# Shaping an antibody against a clostridial ArsR protein

The target was an ArsR-family regulatory protein from Clostridia, or possibly one domain of it. The antibody's site spanned two helical patches, the loop following the first, and neighbouring strands.

Target sequence: MGNDIFALQAGILKALGHPTRIRIVEQLRGGERCVCEIMADIGLEQSNTSQHLAVLKRAGVLGSRKDGMRVMYWVRRPEVFGMMDILREMLTRQAREQLRLLGRE

Starting antibody Fv: VH: QVQLQQSGAEVKKPGESLKISCEASGYTSIFFFIGWVRQMPGKGLEWMGIIYLGTGLIRYSPPFQGQVTITADRSITTAYLEWSSLKASDTAMYYCARELPYGKISGMDPWGQGTLVTVSS VL: DIQMTQSPDSLAVSLGERATINCESSQTVLVPSSGKDGLAWYQQKPGQPPKLLISWASTRASGVPDRFSGSGSGTSFTLTISSLQAEDVAVYYCQQSKMAPRTFGQGTRLEIK

Folding the sequences together gives this model.
């Protein structure tokens, strides 16, 4: 791992660059959760969900710990939630501007 | 400074529906949670659940899952707590309060003034 | 779920004296992303909503008098009022915010002796 900040940034963005992984991160906004709860809320198979969690963990987006028979996950850097919120706000502004130009607002 | 304004006190009969509101003002963005807290007469505080105004994400405390519905109208930055069929045991003070998602505080601040719900024959 | 237990259930303290309220959690409330304990203290006076006193176990909220302080870590926490004033008569609650559902302690009623 070099000290190239652009490579580090890209690694995090690549890990977040999947709809399922964005949904997983969103599920953790309220605090840490076990894999079973995450799977239930996003409606995915255990093996598929575990694969996405591994991607997020390897990229340093998520941390995990063992709690008895359960594995708990959390977002290591709360700033990731801010990134998602800013992106969502950007997309919402774009959609609202398109409606205004079409006279629908 | 952020303020939370709740709808007025309600006197209802068992079986009736009810929707109470919590309107946020004085904020610069909708990037926060609104949480609901029940306080039964003479009892302590019970966290019922939260909704994130940014995305609509909801978390319920297990005893309230399926017993109430938390919703929001993001266009007027208002959260709601709704019962489809009230019971006498729903008689309580209901508070809304803000939680912040980015670790600025641990806890809830500010709080609404409370909505007293009385359910009796 | 994380259980929060306060002690004592009620407490009578003379004006100007120290009041100490304890809160125990059933598991650690350390928030790994912040390195701080997700623990808050609230004051609730009769007929009023709760008011946040302490955030992150030891950080005083804005406008809260210096006589209020929080301490502890892990599973054991303390709220201290160094010199009790008449307006401090209230019920005090602790709350963990490490995970959902958030949980409150049962409350401690503080009175003037």
């Amino acid at each position: 791992m070099g000290n190239d900040i652009f490579a580090l940034q890209a690694g995090i963005l690549k890990a977040l660059g999947h709809p399922t992984r964005i949904r997983i991160v969103e599920q953790l906004r309220g605090g840490e959760r076990c894999v079973c709860e995450i799977m239930a809320d996003i409606g995915l198979e255990q093996s598929n969900t575990s694969q996405h969690l591994a991607v997020l963990k390897r990229a340093g987006v998520l941390g995990s710990r063992k709690d008895g028979m359960r594995v708990m996950y959390w977002v290591r850097r709360p700033e990731v939630f801010g990134m998602m919120d800013i992106l969502r706000e950007m997309l919402t502004r774009q959609a609202r501007e398109q409606l205004r130009l079409l006279g629908r607002e | 400074q952020v303020q939370l304004q709740q709808s007025g006190a309600e006197v209802k009969k068992p079986g009736e529906s009810l929707k109470i509101s919590c309107e946020a003002s004085g904020y610069t963005s909708i990037f926060f949670f609104i949480g609901w807290v029940r306080q039964m007469p003479g009892k302590g505080l019970e966290w019922m659940g939260i909704i994130y105004l940014g995305t609509g994400l909801i978390r319920y405390s297990p005893p309230f899952q399926g017993q109430v519905t938390i919703t929001a109208d993001r266009s007027i930055t208002t959260a709601y707590l709704e019962w489809s069929s009230l019971k006498a045991s729903d008689t309580a003070m209901y508070y809304c309060a803000r939680e912040l998602p980015y670790g600025k505080i641990s806890g809830m601040d500010p709080w609404g003034q409370g909505t007293l719900v009385t359910v009796s024959s | 779920d994380i259980q929060m237990t306060q002690s004592p259930d009620s407490l009578a303290v003379s004006l100007g004296e120290r009041a100490t309220i304890n809160c125990e959690s059933s598991q650690t409330v350390l928030v790994p992303s912040s390195g701080k304990d997700g623990l808050a203290w609230y004051q609730q006076k009769p007929g009023q909503p709760p008011k946040l006193l302490i955030s992150w176990a030891s950080t005083r909220a804005s406008g809260v008098p210096d006589r209020f302080s929080g301490s502890g870590s892990g599973t054991s926490f303390t709220l201290t009022i160094s010199s009790l004033q008449a307006e401090d008569v209230a019920v005090y609650y602790c709350q963990q915010s490490k995970m959902a559902p958030r949980t409150f302690g049962q409350g401690t009623r503080l009175e003037i002796k």

Nothing was measured in a lab: the structures were computed, and each effect was called from a prediction of the interface.

Numbering runs sequentially along each chain, without an antibody scheme. Antibody residues are labelled VH or VL, and unlabelled ones belong to the target. Each design added its mutations to the running best, initially the starting Fv, and was compared with it.

## The aromatics around R29 and D85

The first design combined VH F33N, VH Y52S and VH Y102F, and was predicted to destabilize the complex severely. Originally, VH F33 lay against R29, VH Y52 hydrogen-bonded to R29 and D85, and VH Y102 hydrogen-bonded to D85 and the F81 backbone. No reliable binding arrangement emerged for the mutant. Losing two rings and a tyrosine hydroxyl plausibly stripped this patch of both packing and polar partners.

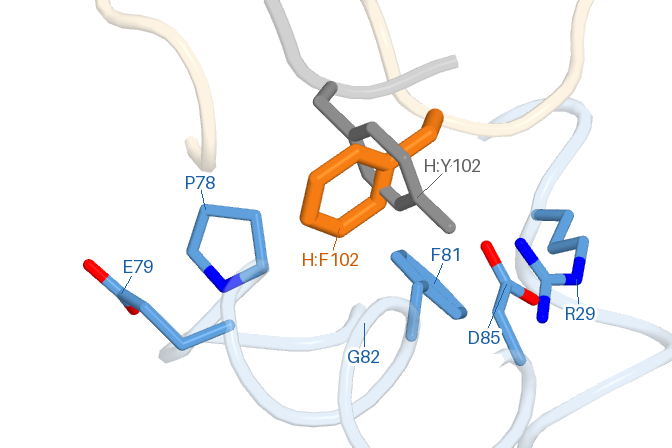
VH Y102F near target R29, F81, G82 and D85, with the old side chain gray, the new one orange and target residues blue. Throughout, dashed lines are the polar contacts of just the one model drawn; the text goes by what most predictions agree on, which may be fewer bonds.

## CDR-H2 and the CDR-L1 edge

With VH G54Q, VH R59N and VL S33Y, the modelled interaction got far weaker. VH R59 had formed a salt bridge with D41 and hydrogen bonds with Q27, and a short, neutral asparagine could hardly replace both. The other mutations added bulk near R88 and P78. The mutant's placement was uncertain, so the cause stayed open.

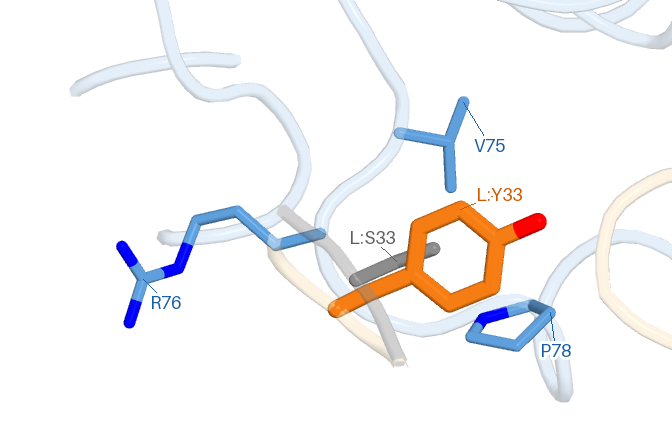
VL S33Y beside target V75, R76 and P78.

Pairing VH F33M with VL S33E was predicted to be very damaging, and left no trustworthy pose. Methionine lacks the flat face that VH F33 offered R29, while glutamate put a charge where a small serine had met P78. Either could have mattered.

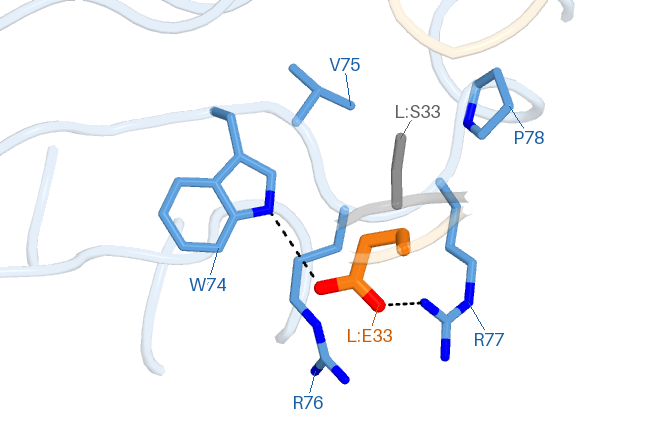
VL S33E with the target stretch from W74 to P78.

## The helix carrying D85 and E89

VH F31R, VH P101S and VL M99Q together were predicted to stabilize the complex. VH F31 had rested against two acidic residues, D85 and E89. Arginine kept the D85 contact and added a salt bridge to E89, a natural match for that surface. VH S101 gave up a faint touch on R29, and VL Q99 only brushed E32, where methionine had packed. The salt bridge was the likeliest explanation, though it was never tested alone. All three mutations entered the running best.

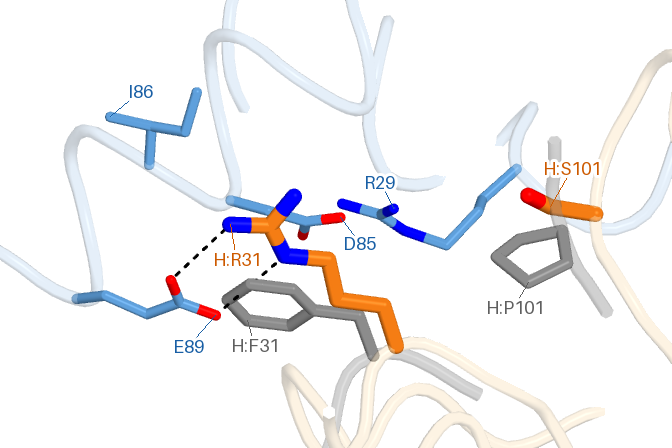
VH F31R and VH P101S with target R29, D85, I86 and E89.

## Around the R29–G30 turn

A design with VH Y52W and VL R102A was predicted to destabilize the complex sharply. Tryptophan is aromatic but bulkier than tyrosine, and lacks the hydroxyl suited to bridging R29 and D85. Alanine removed the long side chain with which VL R102 could reach the G30 backbone. The model found no convincing fit.

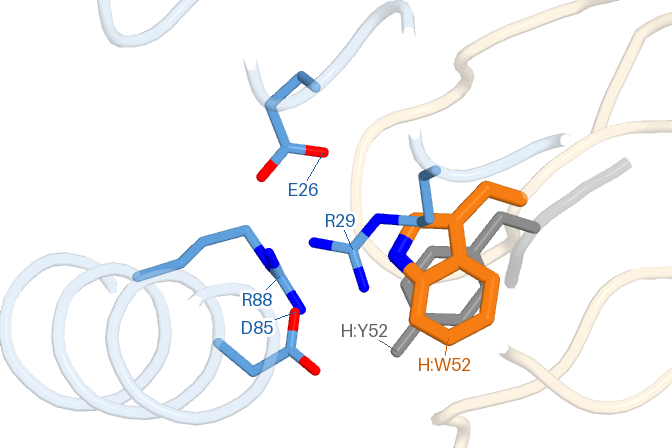
VH Y52W among target E26, R29, D85 and R88.

## The strands at R65 and W74

The combination of VH L100P and VL P32H was predicted to be advantageous. VL P32 had contacted W74, whereas histidine lay against both W74 and R65, perhaps because its flat ring suited their planar side chains. VH position 100 had no lasting target contact before or after, so any contribution was probably indirect, such as stiffening CDR-H3. Both mutations were carried forward.

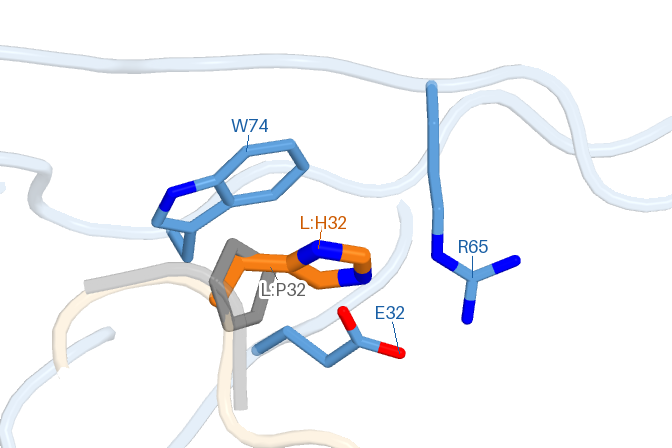
VL P32H near target E32, R65 and W74.

## CDR-H1 and CDR-H2 against the helices

The modelled interaction became much weaker with VH R31H, VH F33S and VH G54Y, and no dependable pose remained. Histidine is shorter than arginine and mostly neutral, making it a poorer partner for E89. Serine removed the ring beside R29. The VH G54 backbone had by then been hydrogen-bonding to R88, and a tyrosine may have crowded that approach.

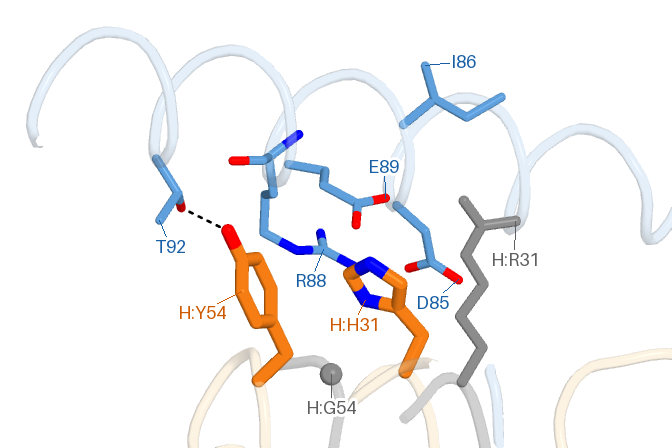
VH R31H and VH G54Y by target D85, R88 and E89.

Next came VH Y52N, VH T55H and VL Q27Y, a set predicted to be highly damaging. VH T55 had hydrogen-bonded to E26 and nestled against E26 and R88, a spot where histidine may have been too large. Asparagine lacked the reach of VH Y52, while VL Q27 had only grazed R65 and D67. The new contacts could not be read with confidence.

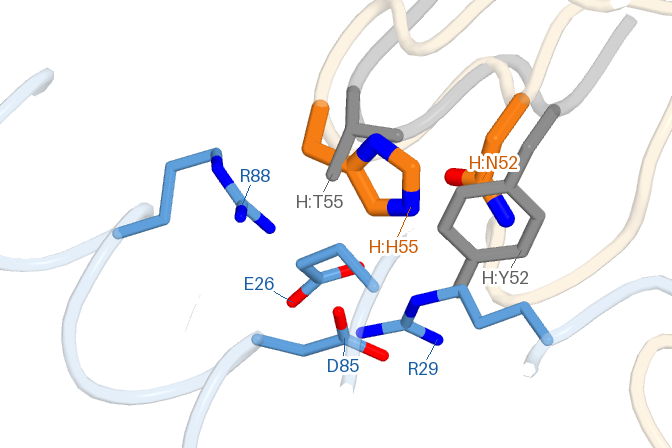
VH T55H and VH Y52N with target E26, R29, D85 and R88.

VH R31Y, VH Y52S and VH T55H were likewise predicted to destabilize the complex greatly. The residues they replaced had made polar contacts with E89, D85 and E26, so three acidic sites were disturbed at once. With the pose unresolved, no single mutation could be blamed.

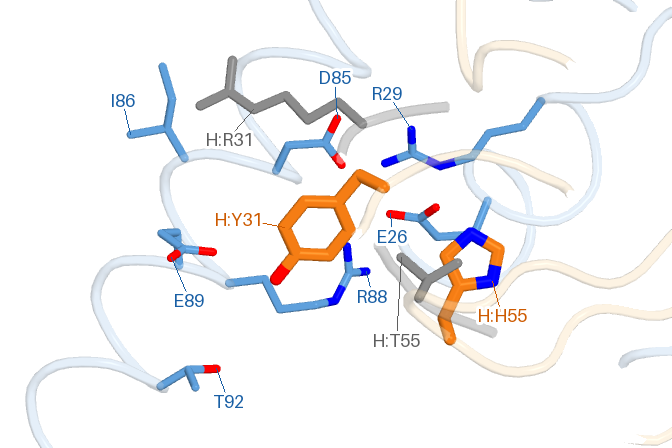
VH T55H and VH R31Y near target E26, D85, R88 and E89.

## The CDR3 loops and G30

With VH I30T, VH I105L and VL A100V, the modelled interaction got stronger. Valine settled against G30, which alanine had scarcely reached; glycine leaves its backbone exposed, so a slightly larger neighbour may fill the gap. Neither VH position held a steady target contact before or after. Elsewhere, VH Y102 moved from G31 toward G82 and regained a D85 hydrogen bond that had lapsed, VL S33 picked up R76, and VL K98 lost a salt bridge to E32. The credit could not be divided, and this design became the running best.

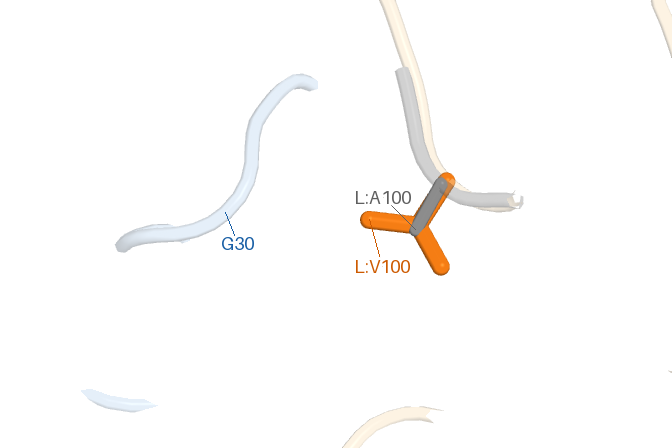
VL A100V beside target G30.

VH F33Y, VH Y102R and VL K98Y were predicted to be strongly damaging. VH Y33 stayed on R29 and added hydrogen bonds to the R29 and G30 backbone. VL Y98 replaced a lysine uncomfortably near positive R65 and hydrogen-bonded to R65 and E32. However, VH R102 bonded to the G30 backbone, abandoning the tyrosine's place on F81, G82 and D85. VH T55 also lost E26, and VH R59 came off R33. The new hydrogen bonds apparently could not repay those losses.

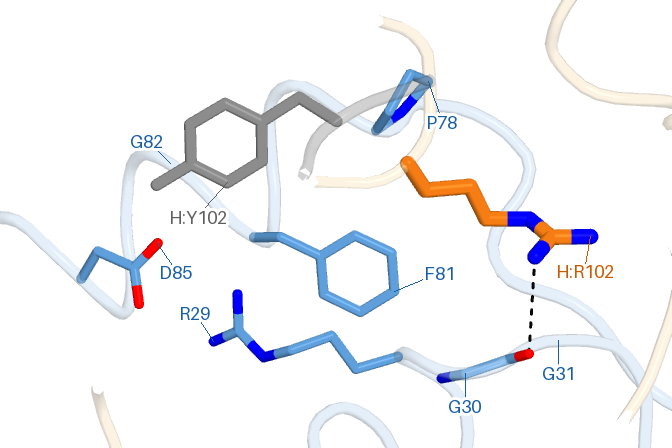
VH Y102R with target G30, F81, G82 and D85.

## The light-chain loops

A much weaker modelled interaction followed from VL H32Y and VL R102P, with no credible pose. Tyrosine may have been too long for the histidine's place against R65 and W74. Proline could not donate the hydrogen bond that arginine had made to the G30 backbone, and may have distorted CDR-L3.

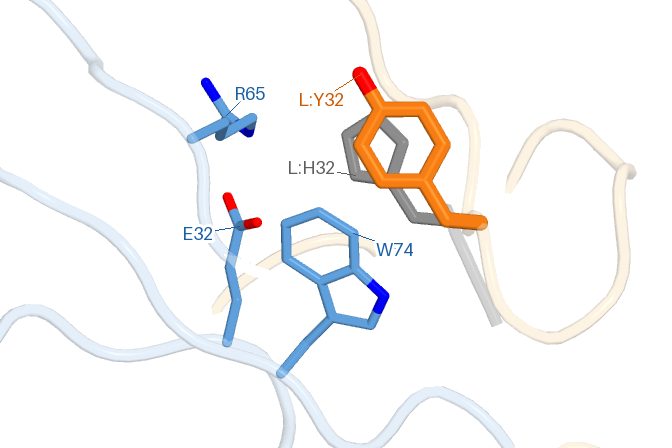
VL H32Y near target E32, R65 and W74.

VL Q27L with VL S33T was predicted to destabilize the complex. Leucine lost the glutamine's marginal contacts with R65 and D67. Threonine kept P78 and gained a hydrogen bond to the V75 backbone, but let go of R76. Across the interface, VH Y102 slid toward G30 and G31, leaving F81, G82 and its D85 hydrogen bond. That shift may explain the outcome better than the local changes did.

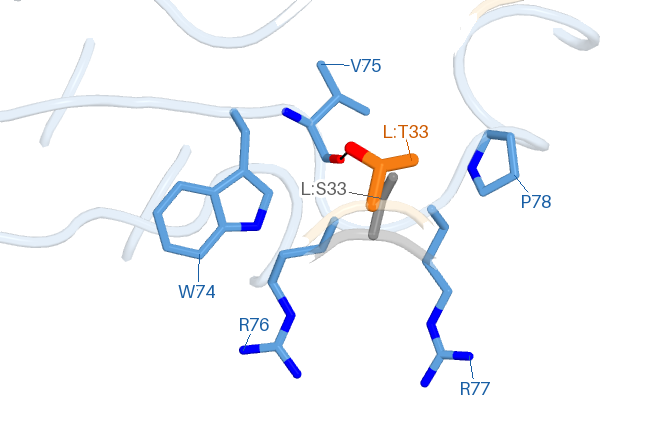
VL S33T beside target V75, R76 and P78.

## The polar contacts at E26, E89 and R65

The trio VH F33T, VH T55P and VL R102H was predicted to do heavy damage. VH T33 no longer held R29. VH P55 still touched E26 and R88 but lacked a hydroxyl for E26, while VL H102 preserved the G30 hydrogen bond. VH Y52 traded its bonds to R29 and D85 for one to the G30 backbone. Despite new contacts with Q27 and E32, the central network had come apart, possibly because the VH F33 ring had supported it.

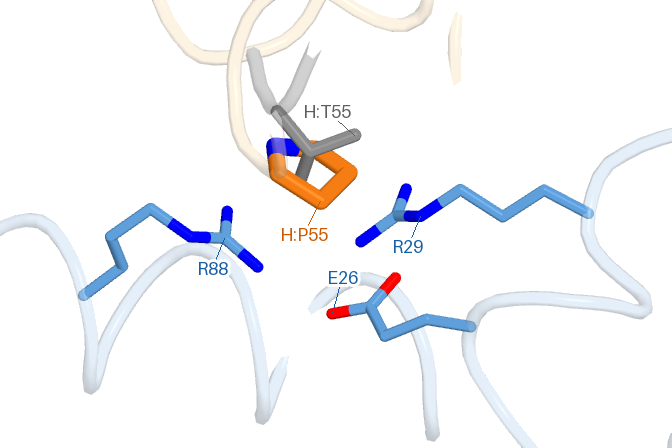
VH T55P with target E26, R29 and R88.

VH R31N, VL H32M and VL K98E were predicted to weaken the interaction drastically. Asparagine gave up the charge that paired with E89, and methionine the ring against R65 and W74. Glutamate might have complemented R65 better than lysine, but the pose was too uncertain to tell.

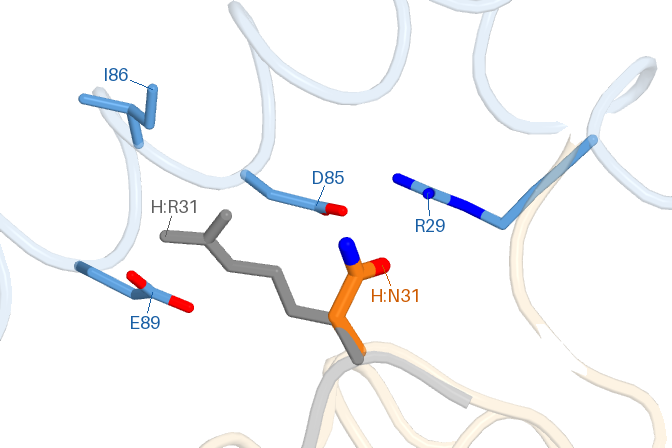
VH R31N, laid onto the earlier design's pose, near target R29, D85, I86 and E89.

## What this target wants

The best design carried VH I30T, F31R, L100P, P101S and I105L, plus VL P32H, M99Q and A100V. Its modelled interaction was far stronger than the starting Fv's, and its interface was predicted with confidence.

Final sequence: VH: QVQLQQSGAEVKKPGESLKISCEASGYTSTRFFIGWVRQMPGKGLEWMGIIYLGTGLIRYSPPFQGQVTITADRSITTAYLEWSSLKASDTAMYYCAREPSYGKLSGMDPWGQGTLVTVSS VL: DIQMTQSPDSLAVSLGERATINCESSQTVLVHSSGKDGLAWYQQKPGQPPKLLISWASTRASGVPDRFSGSGSGTSFTLTISSLQAEDVAVYYCQQSKQVPRTFGQGTRLEIK

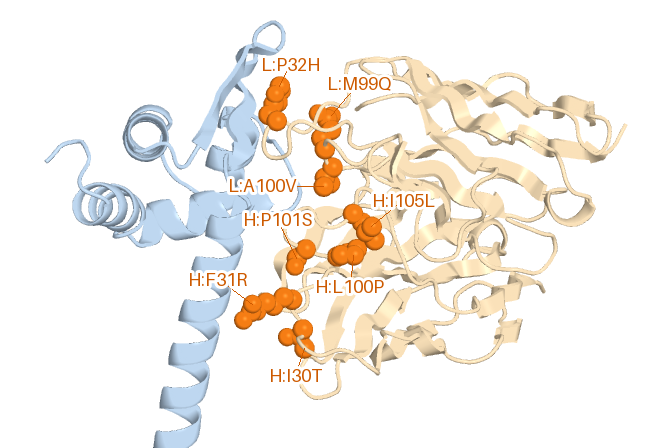
The whole final complex, with the target pale blue, the antibody pale orange and side chains that differ from the start as orange spheres.

The predictions favored an aromatic core: phenylalanine at VH 33 against R29, tyrosine at VH 52 linking R29 and D85, and tyrosine at VH 102 on F81, G82 and D85. Around it, they favored arginines at VH 31 and VH 59 for E89 and D41, threonine at VH 55 for E26, and glycine at VH 54 beside R88.

On the light chain, they favored histidine at VL 32 against R65 and W74, and a small serine at VL 33 by P78. The target's loop was met by glutamine at VL 99, which ended up hydrogen-bonded to E32, and by valine at VL 100 and a hydrogen-bond donor at VL 102, both at G30.

Because mutations always came in groups, these preferences are inferences. The predictions argued against replacing the core aromatics, removing the arginines facing acidic residues, crowding CDR-H2, or gaining peripheral hydrogen bonds at the expense of D85.